The starting design is a 71-residue minibinder whose three helices lie against a largely hydrophobic surface of its target, a STAS/SEC14 domain-containing protein.

Target: MILYHTDPDSAVIEISVEGKITDHELREAIELMRGDLELNGKTRVLERIEHFTGIEPKALWTDMTLGVPLARKITRAAVVADAGWIHASMHLARFFTKAEIKAFHVNELEQARAWINA

Starting design: QYHYALYYFPELAKQLRSEAAVDAHQREAEDFFRRAEAVYARDPEIRRGFEAFREQAREQNRLRRERLRRQ

Here is the predicted structure of the unmutated complex.
């Protein structure tokens, strides 16, 4: 599941991922994120990832073709995750964005919110 | 959100329970990254990023094969 949290009063794009990502959900989240990045001036993202178990093959292509270009518009990203491999892989994200990126554990959500709003 | 495929291929390798499954996963990862590198052939930073993740996925698959052979 991927859920886009719509909040017109927030300066931060917030996305939650749990379990398996489907193509339908990913396309919906991408369109909402495109609007916030391109039209509403939001360039900071808080992404929460828990119990990630997989992604539909079609959604892999959607992420690669539509998601990667949007990622270049992000200026700061906080990733809150329960899985250690996400934390270990963050150094490679530099190839895809110039954004300031920081990883937090699931029990550090308040620290992540403070940092992404600073 | 973005880059889920980049994290997916290395992470799934750690859960595979047979060498045949690791081999299939590696072929799937290689195909995905090769196609992604072609789509972004004119963006050297993105292309190098996909190359780096492809190498990470290869390493995780190699480590998983080693663990399975020790069982």
């Amino acid at each position: 599941m991927i859920l886009y949290h719509t909040d017109p009063d927030s300066a931060v794009i917030e996305i939650s991922v749990e379990g398996k990502i489907t193509d339908h959900e990913l396309r919906e989240a991408i369109e909402l994120m495109r609007g916030d990045l391109e039209l509403n001036g939001k360039t900071r993202v808080l992404e929460r990832i828990e119990h990630f178990t997989g992604i539909e093959p079609k959604a892999l292509w959607t992420d690669m073709t539509l998601g990667v270009p949007l990622a270049r518009k992000i200026t700061r990203a906080a990733v809150v995750a329960d899985a250690g491999w996400i934390h270990a892989s963050m150094h490679l994200a530099r190839f895809f964005t110039k954004a300031e990126i920081k990883a937090f554990h699931v029990n550090e959500l308040e620290q992540a919110r403070a940092w992404i709003n600073a | 959100q973005y880059h889920y495929a980049l994290y997916y291929f290395p992470e799934l390798a750690k859960q595979l329970r047979s060498e045949a499954a690791v081999d299939a996963h590696q072929r799937e990862a290689e195909d995905f990254f090769r196609r992604a590198e072609a789509v972004y052939a004119r963006d050297p930073e993105i292309r190098r990023g996909f190359e780096a993740f492809r190498e990470q996925a290869r390493e995780q698959n190699r480590l998983r094969r080693e663990r399975l052979r020790r069982q």

Helix 1 reaches the target's Ile21, Phe52 and Trp85, helix 2 rests on its Leu60, Trp61 and Met64, and helix 3 covers its Leu92, Phe95 and Phe96. Nothing here was measured; structures and binding effects alike are computed predictions. Each design is compared with the baseline, the best so far. Edited residues are always the binder's, and the partners they touch are the target's.

The first design changes Gln1 to Met, Leu6 to Tyr and Glu45 to Arg. Gln1 touches Ile15, Met33 and Glu47, Leu6 meets Phe96, and Glu45 grazes Phe95. The result is a predicted affinity gain, and all three edits carry forward. Met1 lies against Met33, Asp63 and Gly67, Tyr6 covers Trp85, Ser89 and Leu92, and Arg45 hydrogen-bonds to the Arg94 backbone. Any of these could contribute.

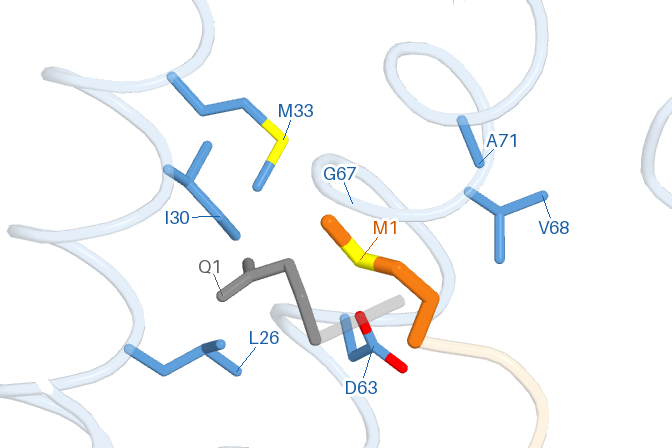
Gln1 to Met near the target's Met33, Asp63 and Gly67, with the old side chain gray, the new orange and target residues blue. Throughout, dashed lines are the polar contacts of just the one model drawn; a bond that most other predictions lack is treated as absent in the text.

Phe53 to Leu replaces a helix 3 ring resting on Leu92 and Phe96. Predicted binding is improved, making this the baseline. Leucine keeps both partners, and the binder's Tyr2 gains a hydrogen bond to the Ser89 backbone. A smaller side chain may let the helices settle better.

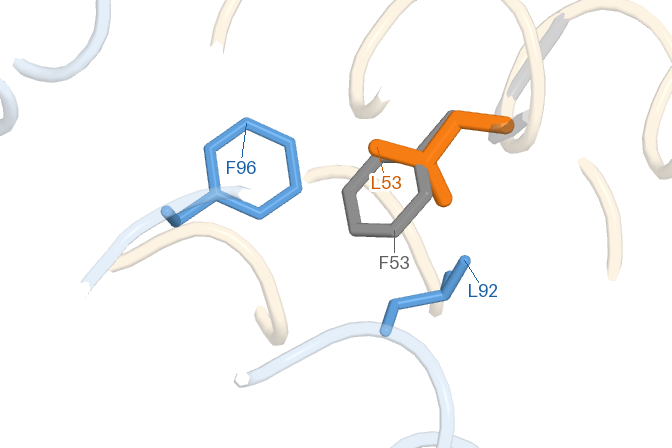
Phe53 to Leu beside the target's Leu92 and Phe96.

A turn away, Phe50 to Arg puts a charge where the ring bridges Met64 and Phe96. This edit weakens modelled binding. Arginine loses Met64 and only brushes Phe96, probably because this greasy patch offers its charge no partner.

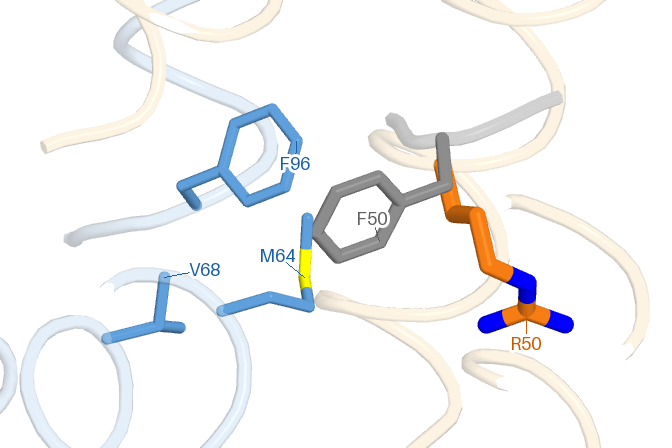
Phe50 to Arg among the target's Met64, Val68 and Phe96.

Leu53 to Trp enlarges the side chain facing Leu92 and Phe96. Predicted affinity is compromised. Tryptophan reaches the same partners, but the binder's Tyr2 leaves Ser89 and Leu92. With leucine ahead of both aromatics, bulk here seems to disturb neighboring contacts.

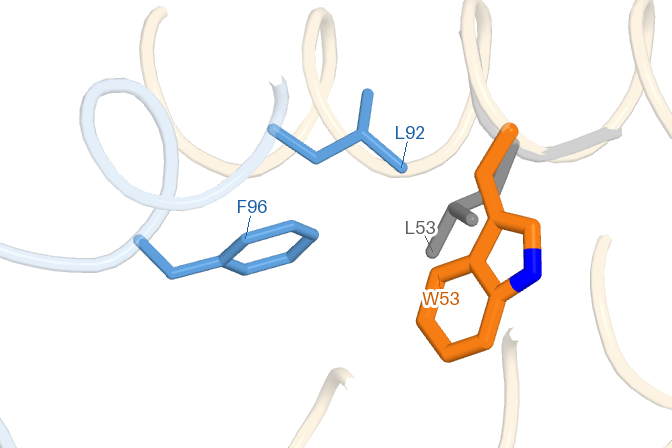
Leu53 to Trp against the target's Leu92 and Phe96.

In helix 1, His3 to Ile comes with Glu11 to Leu. His3 hydrogen-bonds to Glu47 and touches Trp85 and Ile86, while Glu11 leans on Trp85. This design is expected to lose affinity. Leu11 keeps Trp85, but Ile3 merely skims Asp63. Losing the histidine's contacts is a plausible cause, though neither edit is isolated.

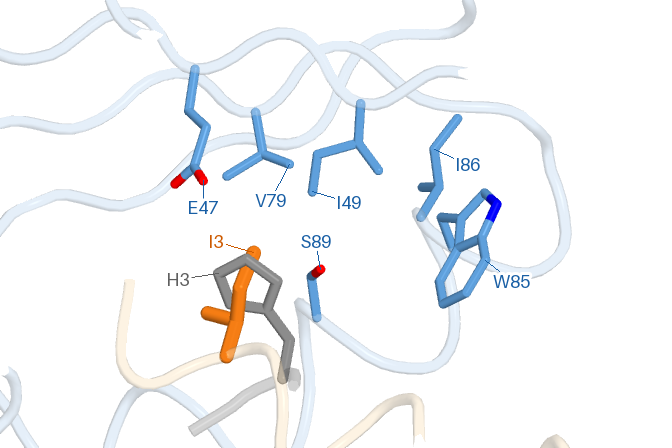
His3 to Ile near the target's Glu47, Trp85 and Ile86.

Phe32 to Ile alters a helix 2 residue lying across Leu60, Trp61 and Met64. Computed affinity sinks below the baseline. Isoleucine holds Leu60 and Met64 but misses Trp61, and the binder shifts, suggesting that the ring's reach helps seat this helix.

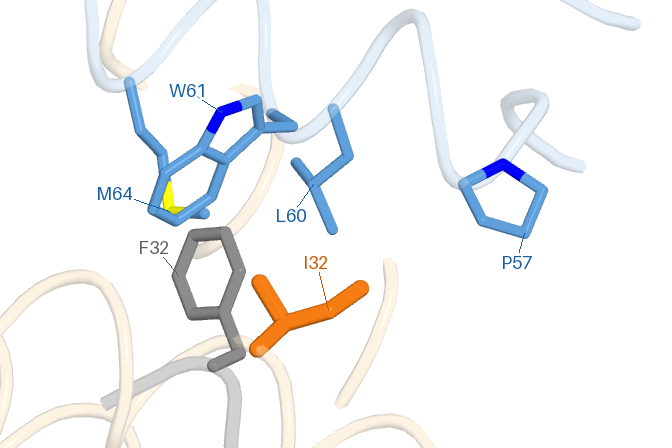
Phe32 to Ile with the target's Leu60, Trp61 and Met64.

The next design pairs Tyr2 to Phe with Ala5 to Val. Tyr2 bonds to the Ser89 backbone and nestles against Leu92, Ala93 and Phe96; Ala5 hardly reaches Leu60. The prediction is an affinity loss. The binder shifts, with Phe2 moving toward Met33, Gly67 and Ala71 and Val5 meeting Leu60. The tyrosine hydroxyl may help hold the start of helix 1 in place.

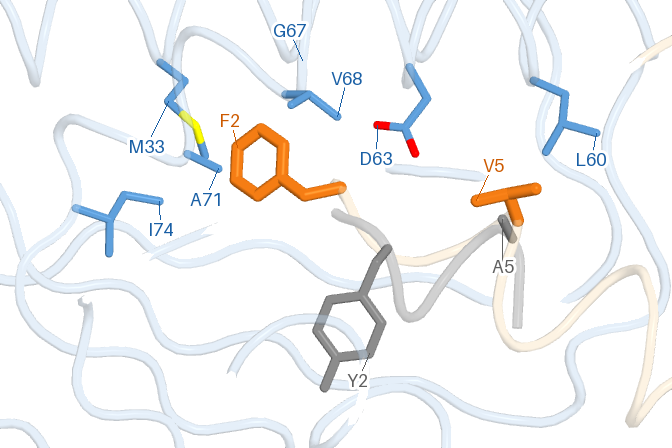
Tyr2 to Phe and Ala5 to Val near the target's Met33, Leu60 and Ala71, with the old binder laid onto the new pose.

Gln56 to Leu replaces a helix 3 amide that hydrogen-bonds to His91. Predicted binding is about preserved, and the baseline stays. Leucine only grazes His91 and Leu92, so that bond appears to add little.

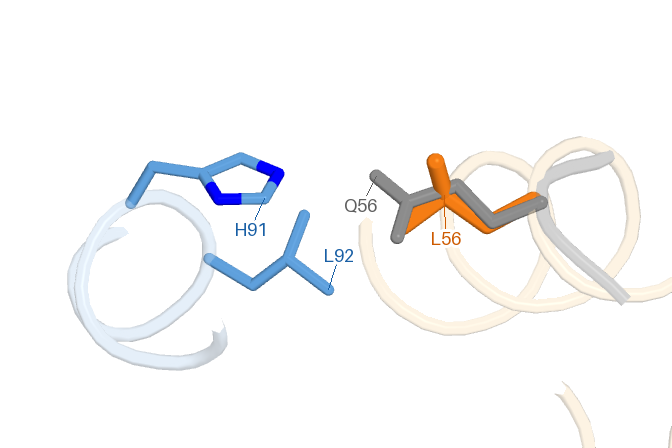
Gln56 to Leu beside the target's His91 and Leu92.

Tyr7 to Ile exchanges a helix 1 ring touching Phe52, Gly54 and Trp85. The edit weakens computed binding. Isoleucine retains the aromatic partners but loses Gly54, and the binder's Tyr2 slips off Ser89 and Ala93. The longer ring may brace the helix.

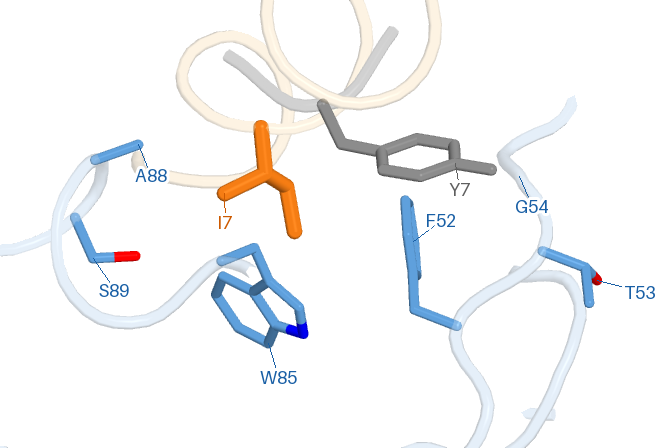
Tyr7 to Ile among the target's Phe52, Gly54 and Trp85.

Phe9 to His, Tyr40 to Leu and Ala52 to Leu change every helix at once. Phe9 touches Leu60, Tyr40 bonds to the Met64 backbone and contacts Val68 and Pro69, and Ala52 brushes Leu92. Predicted affinity is severely compromised. In a shifted pose, His9 meets Trp85, Leu40 keeps only Met64 packing, and Leu52 reaches Leu92 and Phe95. Leucine cannot supply Tyr40's hydrogen bond, which may be part of the cost.

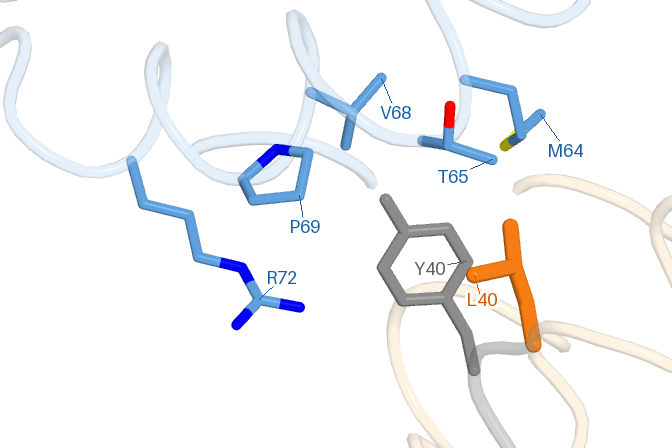
Tyr40 to Leu near the target's Met64, Val68 and Pro69.

Ile46 to Trp enlarges a helix 3 residue set against Val68 and Phe96. This design is expected to lose affinity. Tryptophan adds Pro69, Arg72 and a bond to the Phe96 backbone, yet the binder's Ala36 and Val39 leave Met64, and its Tyr40 leaves Val68. The local gains seem to come at helix 2's expense.

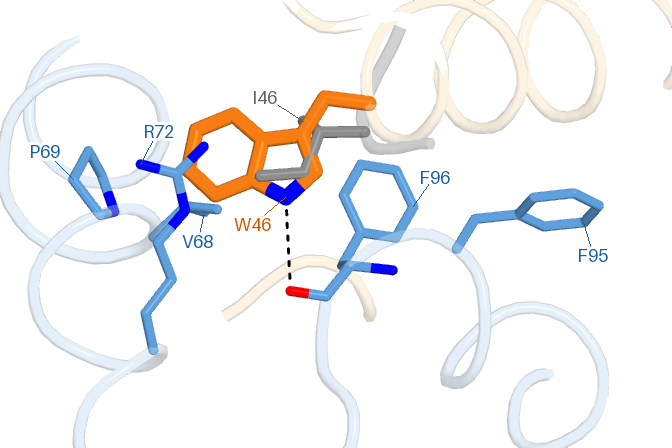
Ile46 to Trp among the target's Val68, Arg72 and Phe96.

Another design combines Glu11 to Leu, Arg45 to Val and Ile46 to Glu. Glu11 touches Trp85, Arg45 bonds to the backbone of Arg94 and Phe95, and Ile46 contacts Val68 and Phe96. Predicted affinity falls far below the baseline. The binder cannot be placed reliably, so contacts offer no explanation, though burying a carboxylate at position 46 would plausibly be costly.

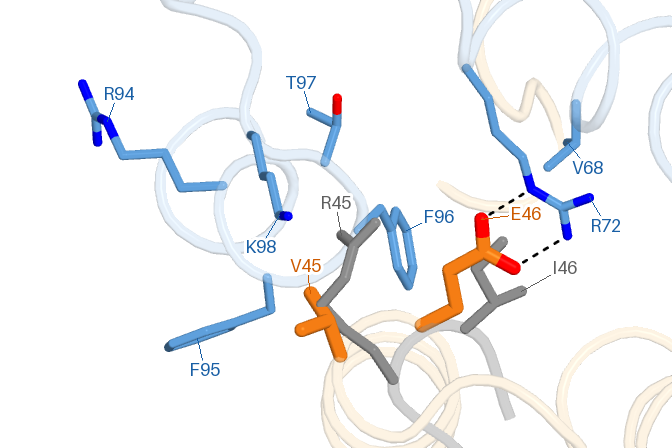
Ile46 to Glu and Arg45 to Val near the target's Val68, Arg94, Phe95 and Phe96.

Tyr40 to Arg and Gln56 to Gly replace the residues that hydrogen-bond to the Met64 backbone and to His91, respectively. A large affinity loss is predicted. Arg40 sits near the like charge of Arg72, and Gly56 has no lasting contact. Since leucine is tolerated at 56, I suspect position 40, although glycine could also loosen helix 3.

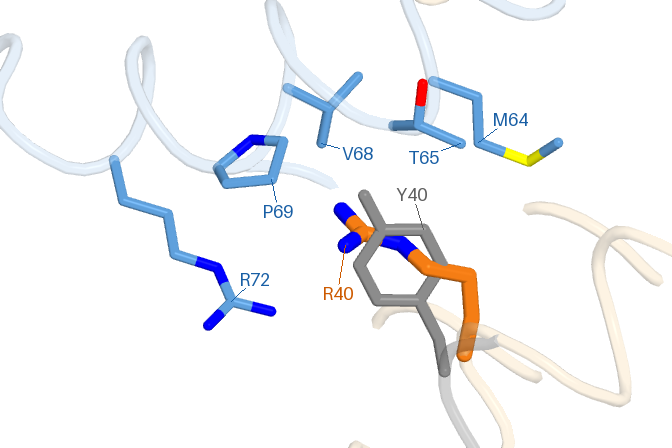
Tyr40 to Arg beside the target's Met64, Pro69 and Arg72.

Ala5 to Val now comes alone, at the fringe of Leu60. Modelled binding is essentially preserved, and the baseline keeps alanine. Valine also just skims Leu60, which points to Tyr2 to Phe as the likelier cause of the earlier pair's loss.

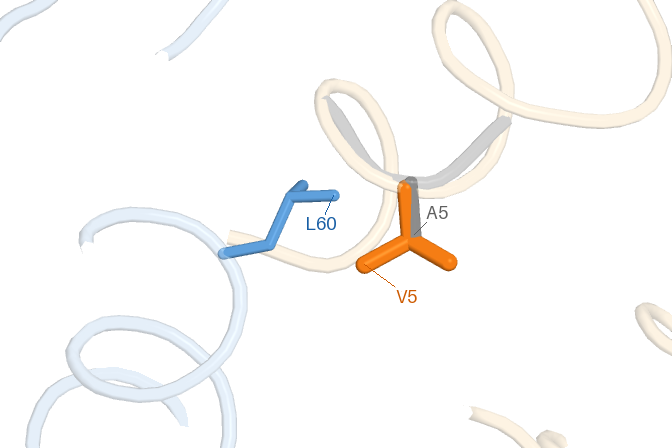
Ala5 to Val beside the target's Leu60.

Tyr4 to Phe, Phe32 to Val and Ile46 to His come together. In helix 1, Tyr4 touches Ile21, Phe52 and Ile55 and bonds to Glu47; Phe32 spans Leu60, Trp61 and Met64; Ile46 meets Val68 and Phe96. The combination greatly weakens predicted binding. No trustworthy pose emerges to explain it, though other edits at 32 and 46 each cost affinity alone in the predictions.

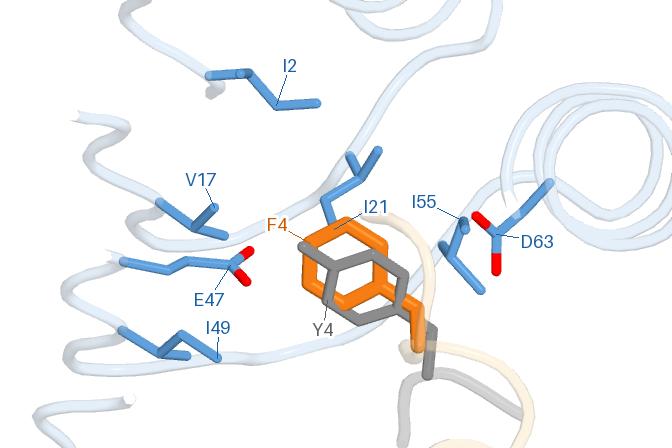
Tyr4 to Phe near the target's Ile21, Glu47 and Ile55.

Tyr2 to Asp puts a short acid in place of the ring contacting Ser89, Leu92, Ala93 and Phe96. Computed affinity is compromised. Aspartate gives up those partners and lies near Glu47, so lost packing and charge repulsion probably both matter.

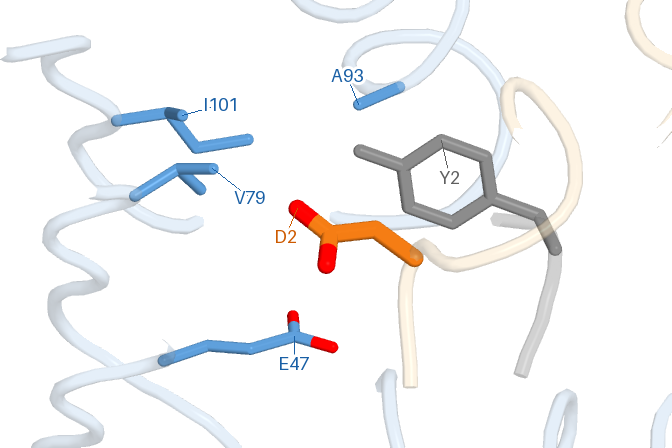
Tyr2 to Asp near the target's Glu47 and Ala93, with the old binder laid onto the new pose.

Tyr4 to Phe is next paired with Phe50 to Leu. Tyr4 bonds to Glu47 from among hydrophobic neighbors, and Phe50 bridges Met64 and Phe96. This design is predicted to gain a great deal of affinity and becomes the baseline. Phe4 loses the bond but adds Val17, Ile49 and Trp85, while Leu50 keeps both partners. Shedding the hydroxyl may let the ring fit this nonpolar pocket better, but the credit cannot be divided between the edits.

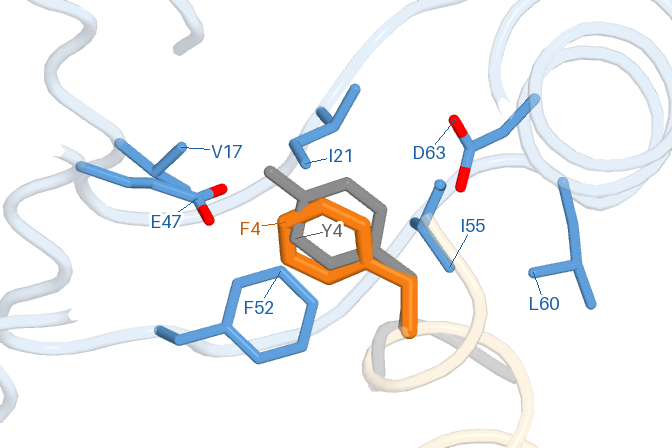
Tyr4 to Phe among the target's Val17, Ile21, Phe52 and Ile55.

Phe32 to Ile and Leu50 to Tyr change residues that share Met64, with Phe32 also on Leu60 and Trp61 and Leu50 on Phe96. Expected affinity drops far below the baseline. Both new side chains keep those partners, so local contacts do not explain the drop. Farther off, the binder's His3 loses Trp85 and its Tyr8 loses Ile55, hinting at a disturbed helix 1.

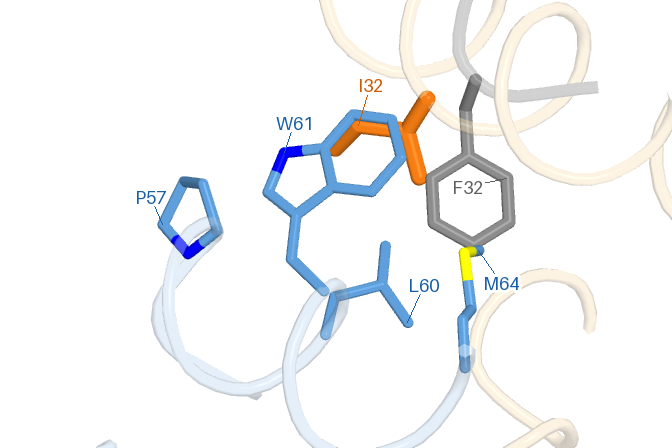
Phe32 to Ile against the target's Leu60, Trp61 and Met64.

The best design overall carries Gln1 to Met, Tyr4 to Phe, Leu6 to Tyr, Glu45 to Arg, Phe50 to Leu and Phe53 to Leu. Its interface is confidently modelled, and its predicted binding is far better than the start's.

Final design: MYHFAYYYFPELAKQLRSEAAVDAHQREAEDFFRRAEAVYARDPRIRRGLEALREQAREQNRLRRERLRRQ

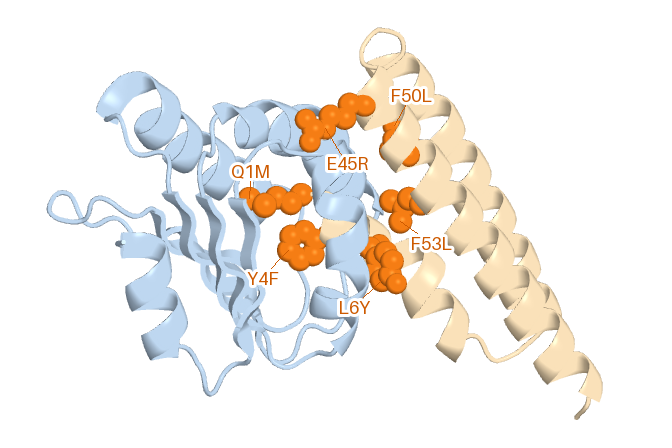
The final complex, with the target pale blue, the binder pale orange and side chains that differ from the start as orange spheres.

Against this target, the predictions favor an aromatic helix 1: Phe4 in the pocket around the target's Ile21 and Phe52, Tyr6 and Tyr7 against its Trp85, and Tyr2 and His3 hydrogen-bonding to its Ser89 backbone and Glu47. On helix 2 they favor Phe32 and Tyr40 around the target's Met64. Helix 3 does best with the moderate aliphatics Ile46, Leu50 and Leu53 over the target's Leu92 and Phe96, with the binder's Arg45 reaching the nearby backbone. Binder positions 5 and 56 look more forgiving.

The predictions disfavor tryptophan at binder positions 46 and 53, trimming the rings at 7 and 32, and charge at 2 and 50, and probably at 40 and 46. Extra contact at one position seems worthwhile only if the neighboring helices stay seated.